User: How can a nanobody hold a patch of protein that is greasy in the middle and charged around the rim? The target is a sensor histidine kinase from Arcobacter, possibly only one domain of it. The site is mostly strands, where phenylalanine, leucine and isoleucine side chains lie close to lysines, an arginine, aspartates and glutamates. A binder has to bury the greasy part without leaving charges badly matched. Both chains are numbered straight through from their first residue.
Target sequence: MVLDIEADLKIYGNKNELTEAFLNIISNSKDVLKDKNEEDRLIFIKTKKLDKNRLVISFLDSGGGIDESIISKVLEPYFTTKHKSQGTGLGLTIVDKIVRERHKGIIEIYNEAFTYNQKQYIGACFSIIFDDKF
Starting nanobody: EVQLVESGGGTVQPGGSLRLSCEVSGTDFDIFKAGWDRQAPGKQRELVATINLFGFEYYADSVKGRFAISRDKDKNTVYLEMNNLKPEDTAVYYCDVKILIIEEGGAEKSWGQGTQVTVSS

Folding the sequences together gives this model.
């Protein structure tokens, strides 16, 4: 896990709920990575200040990405109740609830190709954006 | 609304160099991911290079080691340095960005008009 945290960034909200959301994202990435070679199991976390007091926290893994046909569905509560898969569906549903419903944030999910230590990877990126106040 | 303007194309000899620029302008936007695509006549559009929020870069195999992408965070400008150019690099090059538009919430505004690069002897 590689961290790139800007100094003096603050997120206003419920600490326990936000911690739960972030841990669920990390746990989902760990589950996807468990079948990879040890050197290819990568999770990156970056925080950045955006314009007008918005903040982003981004989670990027090396897990091969998410099927494009289902990216728009992975946060849907109804999608999760139709698929009783432990971890993946339930964890992402709670992330959406915490971020969007309880903290009025935005969550963006997309695939990225990237180079790290001269090796190329494809992974899923979860970017959570918080407005200046709740 | 957000606008993308590519520049820096032109005609060069094989082995030459060019620097492409993409200036992104508008109000209340942020760039999550930026890159360059290209399309040669009669061919499909292909990804050339990207740079993400983490500063991680990606290059197509055909350009790796010859092209370098960079971003000026203060000017919302994306660059592509192209070295050791070959005739097969001849194409229209498009700037490609993933943008958060604050008032609309997470819409991607894709690319501009493109800039022609021609490599001929």
């Amino acid at each position: 896990m590689v961290l790139d945290i800007e100094a003096d960034l603050k997120i206003y909200g419920n600490k326990n709920e936000l911690t739960e959301a972030f841990l669920n994202i990390i746990s989902n990435s760990k589950d996807v990575l468990k079948d990879k070679n040890e050197e290819d199991r990568l999770i990156f976390i970056k925080t950045k200040k955006l314009d007008k007091n918005r903040l982003v926290i981004s989670f990027l893994d090396s897990g091969g990405g998410i099927d494009e046909s289902i990216i728009s569905k992975v946060l849907e509560p109804y999608f999760t109740t139709k698929h009783k898969s432990q971890g993946t569906g339930l964890g992402l549903t709670i992330v959406d609830k915490i971020v969007r419903e309880r903290h009025k944030g935005i969550i963006e999910i997309y695939n990225e190709a990237f180079t790290y230590n001269q090796k190329q990877y494809i992974g899923a990126c979860f970017s959570i954006i918080f407005d200046d106040k709740f | 609304e957000v606008q993308l303007v590519e520049s820096g194309g032109g005609t060069v000899q094989p082995g030459g160099s060019l620097r492409l620029s993409c200036e992104v302008s508008g109000t209340d936007f942020d760039i999550f991911k930026a890159g360059w695509d290209r399309q040669a006549p009669g061919k499909q559009r292909e990804l050339v290079a990207t740079i993400n929020l983490f500063g991680f870069e990606y290059y197509a195999d055909s350009v790796k080691g010859r092209f370098a992408i960079s971003r000026d965070k203060d000017k919302n400008t994306v660059y592509l340095e192209m070295n050791n150019l070959k005739p097969e690099d001849t194409a229209v090059y498009y700037c490609d960005v993933k943008i958060l538009i604050i008032e609309e919430g997470g819409a991607e505004k894709s690319w501009g008009q493109g800039t022609q690069v021609t490599v001929s002897s």

Reply: The structures and the verdicts here are all computed; nobody has measured affinity, so every statement about binding is a prediction. In the starting model, the nanobody's CDR2 lies along the greasy part. Its F54 packs on target F44, I45, K46, S58 and L60, its F56 on F44, L60, F114 and Y116, and its Y58 on A113 and Q120. In CDR1, binder D28 forms a salt bridge with target K52, while binder D30 packs on L50 but sits near the like-charged D51. In CDR3, binder K98 pairs with target E108 and packs on Y110. This design is the first baseline.

User: Start at the end of that CDR2 stretch. What does Y58->K do?

Reply: It is predicted to weaken binding by a large margin, so the baseline stays. Y58 packs on target A113 and Q120. With lysine, the model finds no placement reliable enough to read contacts from. A likely reason is that lysine gives up the aromatic ring and brings a charge to a contact that was made by packing.

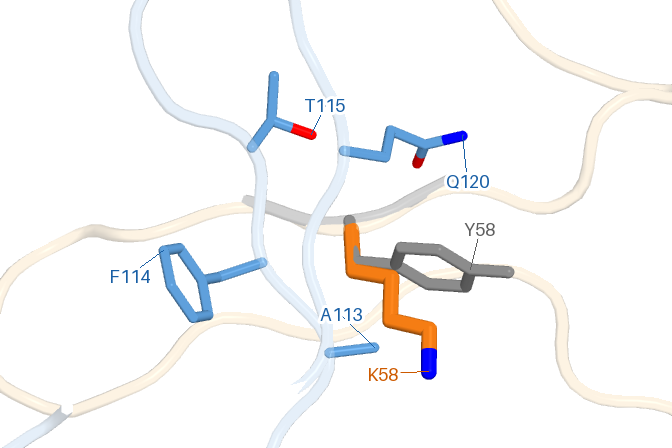
Close-up of Y58->K laid onto the earlier design's pose, with the old side chain in gray, the new one in orange and target residues A113, F114, T115 and Q120 in blue. Throughout, dashed lines are the polar contacts of just the one model drawn; the text counts only contacts that most of the models share.

User: Asparagine is polar but uncharged. How does Y58->N fare on the same baseline?

Reply: This variant also underperforms in silico, though the drop is plain rather than large. Again the pose is too uncertain to show what replaces the packing on A113 and Q120. Asparagine and lysine both lack the tyrosine's ring, which may be what this spot misses. The baseline is unchanged.

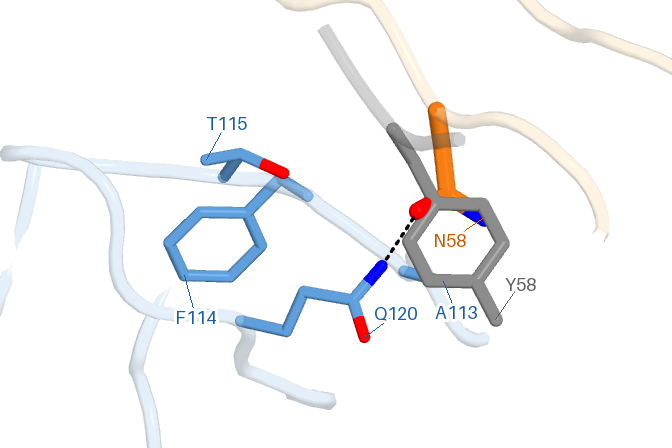
Close-up of Y58->N near target residues A113, F114, T115 and Q120.

User: F56 sits in the middle of CDR2. What if F56->A trims it to a methyl group?

Reply: The mutation is expected to hurt, and the baseline holds. F56 packs on target F44, L60, F114 and Y116; A56 keeps no lasting contact with the target. Nearby, binder E57 loses a backbone-to-backbone hydrogen bond with T115, and N52 no longer packs on E112. Binder L53 gains a backbone hydrogen bond to K48 and L100 gains packing on I106, but these don't make up the difference. Alanine is probably too small to cover this greasy surface.

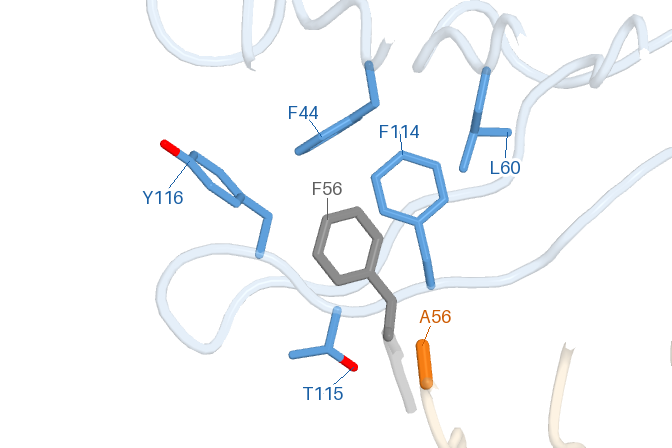
Close-up of F56->A with target residues F44, L60, F114, T115 and Y116.

User: L53, also in CDR2, packs on the target's K48. Does L53->S, a small polar swap, work there?

Reply: No, it is predicted to weaken binding, and the baseline is kept. The leucine's packing on K48 disappears, and the backbone of S53 hydrogen-bonds to K46 instead. The charges in CDR1 also rearrange: binder D30 gains a salt bridge with K48 and moves clear of D51, while D28 loses its salt bridge with K52. Serine offers little greasy surface, which may be why the new polar contacts don't compensate.

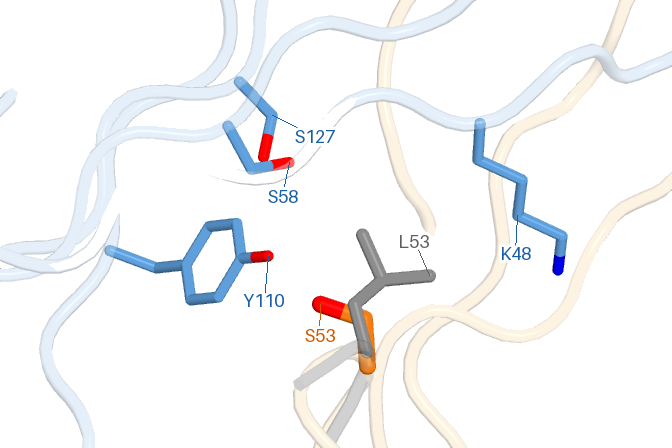
Close-up of L53->S with target residues K48, S58, Y110 and S127.

User: What about F54->Y, which keeps the ring and adds a hydroxyl?

Reply: This one is predicted to strengthen binding, and it becomes the new baseline. F54 packs on F44, I45, K46, S58 and L60. Y54 packs on K46, T47, K48 and S58, and its side chain also hydrogen-bonds to S58 and to the backbone of K46. Binder F32 gains packing on V56 as well. The added hydroxyl probably suits this partly polar edge, where a phenylalanine can only pack.

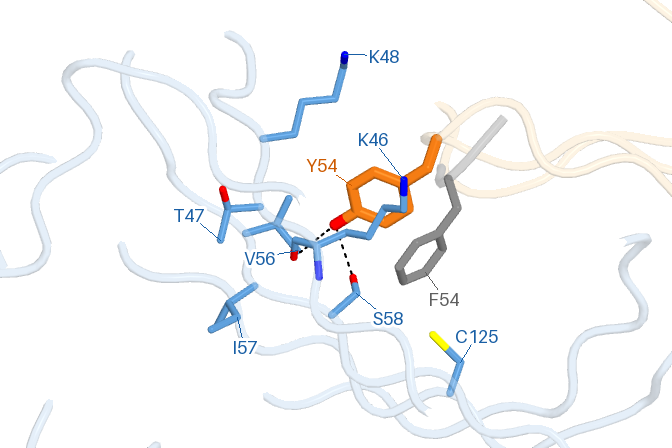
Close-up of F54->Y with target residues K46, T47, K48, V56, I57, S58 and C125.

User: With Y54 in place, CDR1 still has D30 close to the target's D51. What does D30->H change?

Reply: It outperforms the baseline in silico and replaces it. D30 packs on L50, hydrogen-bonds to the backbone of D51 and forms a salt bridge with R54, all while its own negative charge sits near that of D51. H30 gives up the salt bridge but packs on both L50 and D51 and hydrogen-bonds to D51. Removing the clash of like charges is a plausible reason for the gain. Binder A107 also picks up packing on E108.

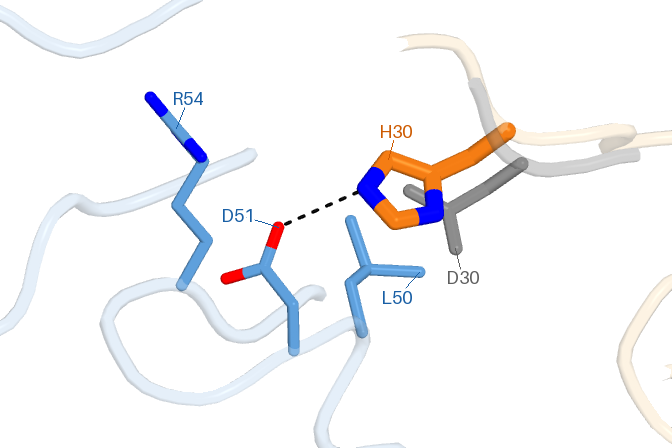
Close-up of D30->H with target residues L50, D51 and R54.

User: In CDR3, L100 packs on I106 and I129. Is a bigger, aromatic side chain useful there, as in L100->Y?

Reply: The prediction barely moves, so the baseline stays. Y100 packs on the same two isoleucines that L100 did. Both side chains can offer greasy surface to them, which fits the lack of change.

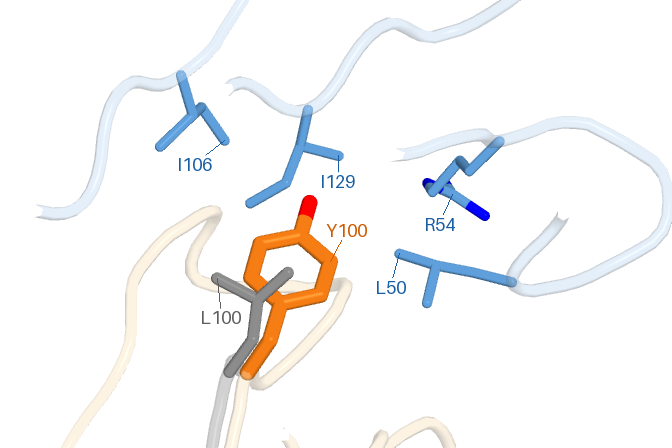
Close-up of L100->Y with target residues L50, R54, I106 and I129.

User: I102, two residues further along CDR3, packs on the target's R54. Does the stiffer I102->P matter?

Reply: Not noticeably: this variant ranks level with the baseline, which is retained. P102 still packs on R54, the only contact I102 had. Proline is also nonpolar, so the swap may cost little at this spot.

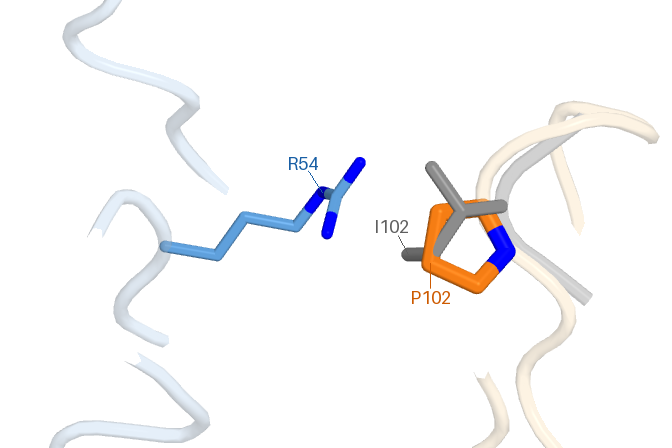
Close-up of I102->P with target residue R54.

User: Serine failed at position 53. What about L53->I, which stays greasy?

Reply: It is predicted to bind about as well as the baseline, so nothing is carried forward. L53 now packs on K48 and L50; I53 keeps K48 but loses L50. Isoleucine matches leucine in size and greasiness, which probably explains why it is tolerated where serine is not.

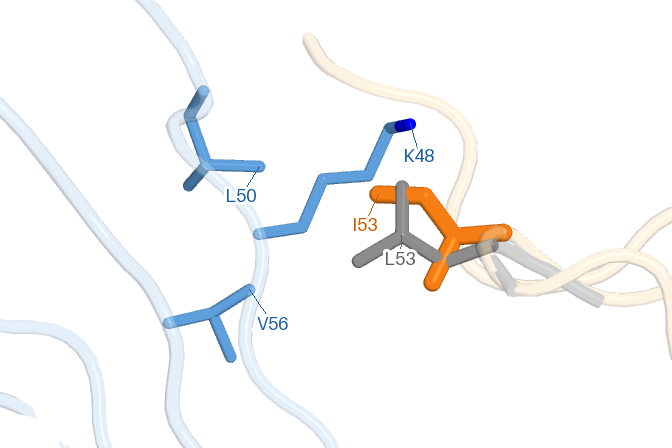
Close-up of L53->I with target residues K48, L50 and V56.

User: Now a pair: K33->S + A107->V, one mutation in CDR1 and one in CDR3. What happens?

Reply: The pair is expected to hurt, and the baseline stands. The K33 side chain hydrogen-bonds to the backbone of target N111, while S33 only grazes E112. At the other site, V107 still packs on E108 but loses the backbone hydrogen bond that A107 makes to it. Y54 also loses its bond to the backbone of K46. Serine's shorter reach may contribute, but this variant can't divide the blame between the two mutations.

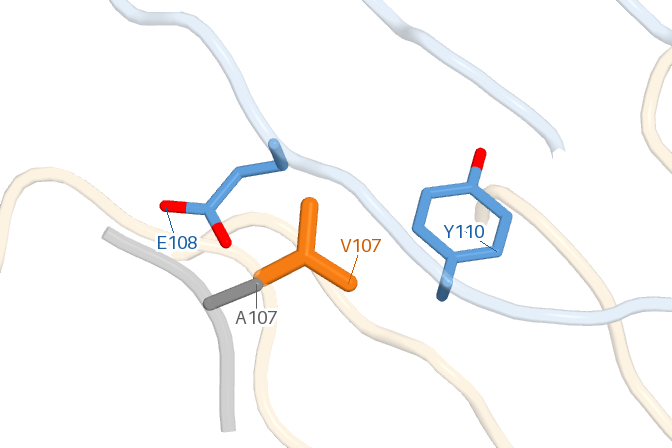
Close-up of A107->V with target residues E108 and Y110.

User: Another pair: Y54->S + G105->A. Serine keeps a hydroxyl but drops the ring, and alanine adds only a methyl group in CDR3.

Reply: Binding is predicted to fall sharply, and the baseline remains. Y54 brings packing on K46, T47, K48 and S58 plus two side-chain hydrogen bonds, whereas G105 is only marginally in touch with I106 and E108. The pose of the variant is too unsure to show what either new residue does. Losing the tyrosine's ring is the likelier cause, given how much more Y54 touches, but the mutations were not separated.

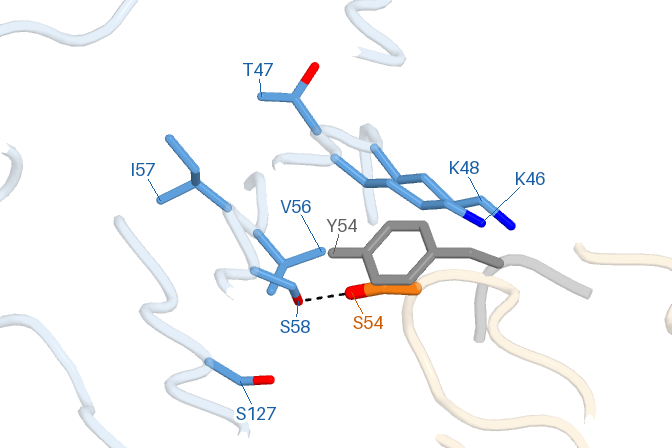
Close-up of Y54->S with target residues K46, T47, K48, V56, I57, S58 and S127.

User: A hydroxyl helped at position 54. Does one help at 56, in D28->P + F56->Y?

Reply: The combination underperforms in silico, so the baseline is kept. F56 packs on F44, K46, L60 and F114; Y56 packs only on K46 and hydrogen-bonds to it. The neighboring E57 loses its backbone hydrogen bonds with T115, and F32 loses V56, although Y58 gains packing on F114. In CDR1, D28 sits near the like-charged D51, and P28 makes no lasting contact. A polar hydroxyl may fit poorly among the greasy residues around position 56, but D28->P could share the blame.

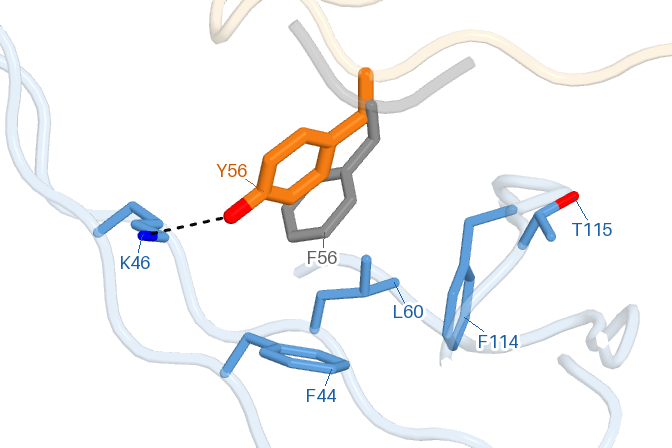
Close-up of F56->Y with target residues F44, K46, L60, F114 and T115.

User: Then take the rings away but keep both positions greasy: Y54->L + F56->V.

Reply: That is predicted to weaken binding severely, and the baseline is unchanged. Together, Y54 and F56 cover target residues from F44 to K48, along with S58, L60 and F114. The model gives no trustworthy pose for the replacements. Leucine can't make the tyrosine's side-chain hydrogen bonds, and valine is much smaller than phenylalanine; either loss could matter, and the pair doesn't say which matters more.

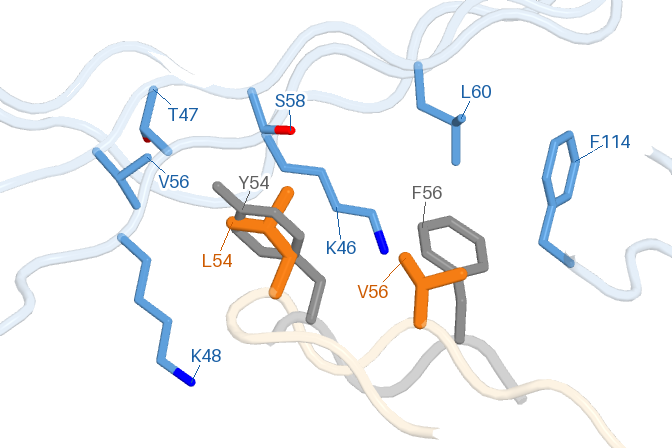
Close-up of Y54->L + F56->V with target residues K46, T47, K48, V56, S58, L60 and F114.

User: CDR3 has two glycines that hardly reach the target. What does G105->R + G106->R do?

Reply: It is predicted to strengthen binding, and both arginines enter the new baseline. G105 is only at the fringe of I106 and E108, while R105 packs on I106 and its side chain hydrogen-bonds to the backbone of K104. R106 stays at the fringe of E108, as G106 did. Long side chains can reach where glycine has nothing to offer, and the contacts point to R105, but the two mutations were only tried together.

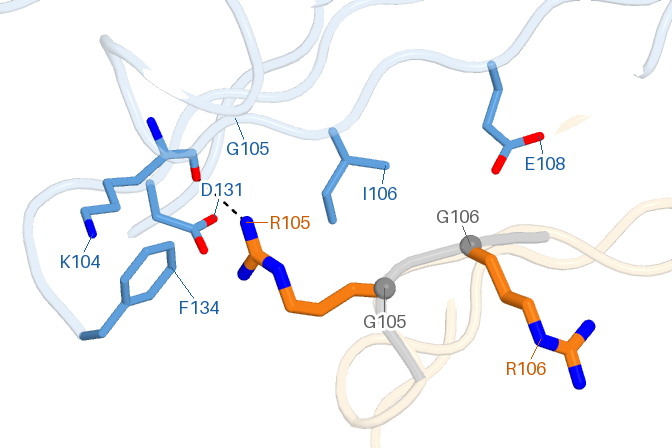
Close-up of G105->R + G106->R with target residues K104, G105, I106, E108, D131 and F134.

User: Next, K98->R + R105->T, which swaps one positive charge for another and shortens the new arginine.

Reply: This variant is expected to hurt, so the baseline stays. R98 keeps the packing on Y110 and even adds a salt bridge with E108. T105 still packs on I106 but loses the hydrogen bond to the backbone of K104. The shorter, uncharged threonine may be the weak point, though the pair can't prove it.

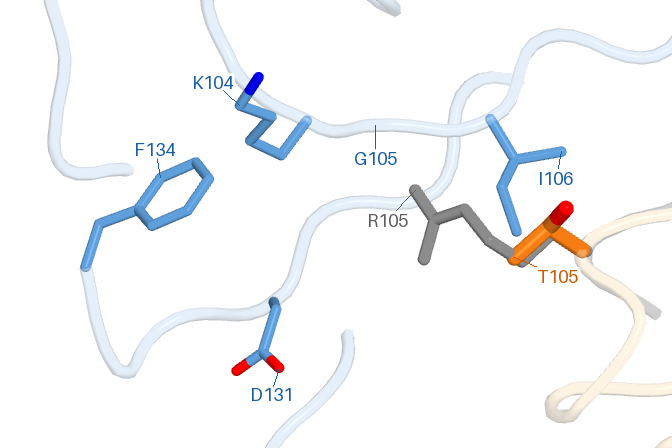
Close-up of R105->T with target residues K104, G105, I106, D131 and F134.

User: E57 is a charged residue between Y58 and F56. Does E57->I matter?

Reply: The prediction shows no real change, and the baseline is retained. E57 meets T115 through its backbone, and I57 keeps those same hydrogen bonds. That probably makes the side chain less important here. In CDR1, D28 loses a salt bridge with R54 and its closeness to D51, with no visible net effect.

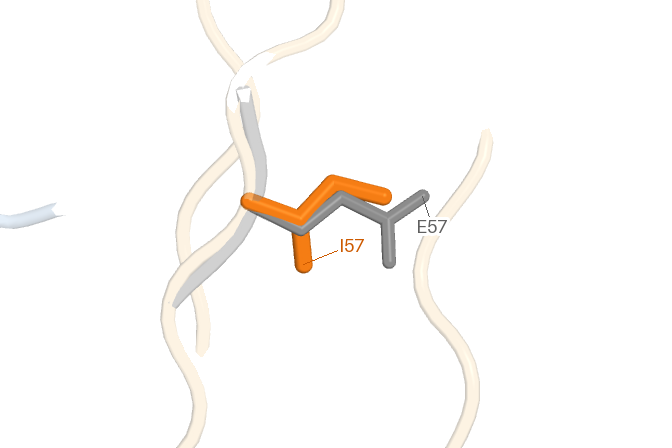
Close-up of E57->I, with no target residue near enough to be drawn.

User: Does a long, flexible greasy side chain do at position 56, in F56->M + A107->V?

Reply: It comes out even with the baseline, which stays in place. M56 packs on F44, K46, L60 and F114, exactly the residues F56 touches. V107 keeps its packing on E108 but loses the backbone hydrogen bond, D28 loses its salt bridge with R54, and F32 loses Y110. Methionine is probably large and greasy enough to stand in for phenylalanine, though a small effect of one mutation could be hiding behind the other.

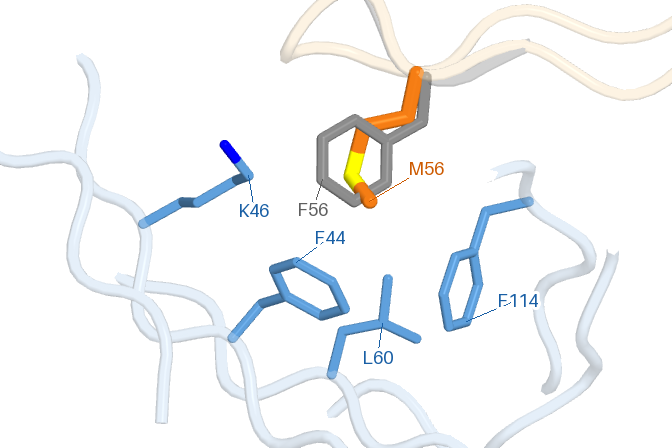
Close-up of F56->M with target residues F44, K46, L60 and F114.

User: And D28->E + E57->I, which keeps the negative charge in CDR1 but lengthens its side chain?

Reply: Again there is no meaningful difference, and the baseline is not replaced. I57 keeps the backbone hydrogen bonds with T115. D28 has a salt bridge with R54 and sits near D51; E28 has no lasting contact with either. The salt bridge may be worth little overall, perhaps because D51's like charge offsets it.

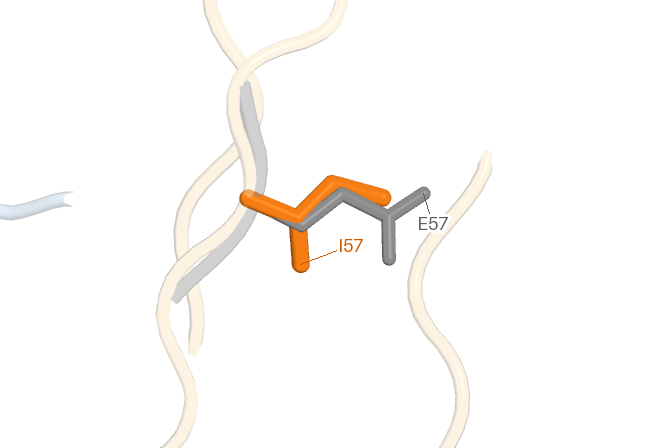
Close-up of E57->I in the variant that also carries D28->E, with no target residue near enough to be drawn.

User: Which design is the overall best, and what does it contain?

Reply: It is the baseline carrying F54->Y, D30->H, G105->R and G106->R. It is predicted to bind far better than the starting nanobody, and the model is confident of its interface.
Final nanobody: EVQLVESGGGTVQPGGSLRLSCEVSGTDFHIFKAGWDRQAPGKQRELVATINLYGFEYYADSVKGRFAISRDKDKNTVYLEMNNLKPEDTAVYYCDVKILIIEERRAEKSWGQGTQVTVSS

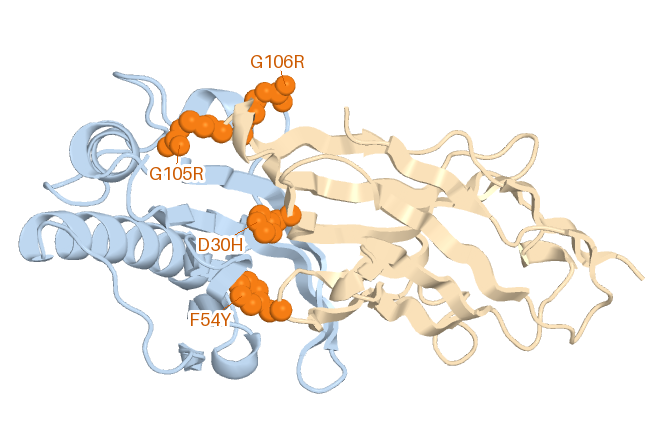
The whole final complex, with the target in pale blue, the binder in pale orange and the side chains that differ from the start as orange spheres.

User: So what does this target want from a binder?

Reply: The predictions favor a CDR2 that covers the greasy strands with large side chains. Position 56 calls for a big nonpolar one: phenylalanine serves, methionine seems to match it, and alanine is too small. Tyrosine and valine also sit in losing variants there, but each had a partner mutation. Position 54 favors tyrosine, which packs and hydrogen-bonds around K46 and S58; serine and leucine appear only in pairs that do badly. Position 58 should keep its tyrosine against A113 and Q120, since lysine and asparagine both lose. Position 53 needs a greasy residue such as leucine or isoleucine, not serine. At 57 the backbone does the work, so the side chain looks free to vary.

In CDR1, histidine at position 30 is favored over aspartate beside the target's D51. Lysine at 33 is probably worth keeping for its bond to N111, though serine was tried only alongside A107->V. The salt bridge from D28 looks dispensable.

In CDR3, a nonpolar or aromatic residue at 100 suits I106 and I129, and isoleucine or proline will do at 102. Arginines at 105 and 106 help as a pair, with the clearer contacts at 105. The things to avoid are small or polar replacements on the greasy strands, and a negative charge at position 30, next to D51.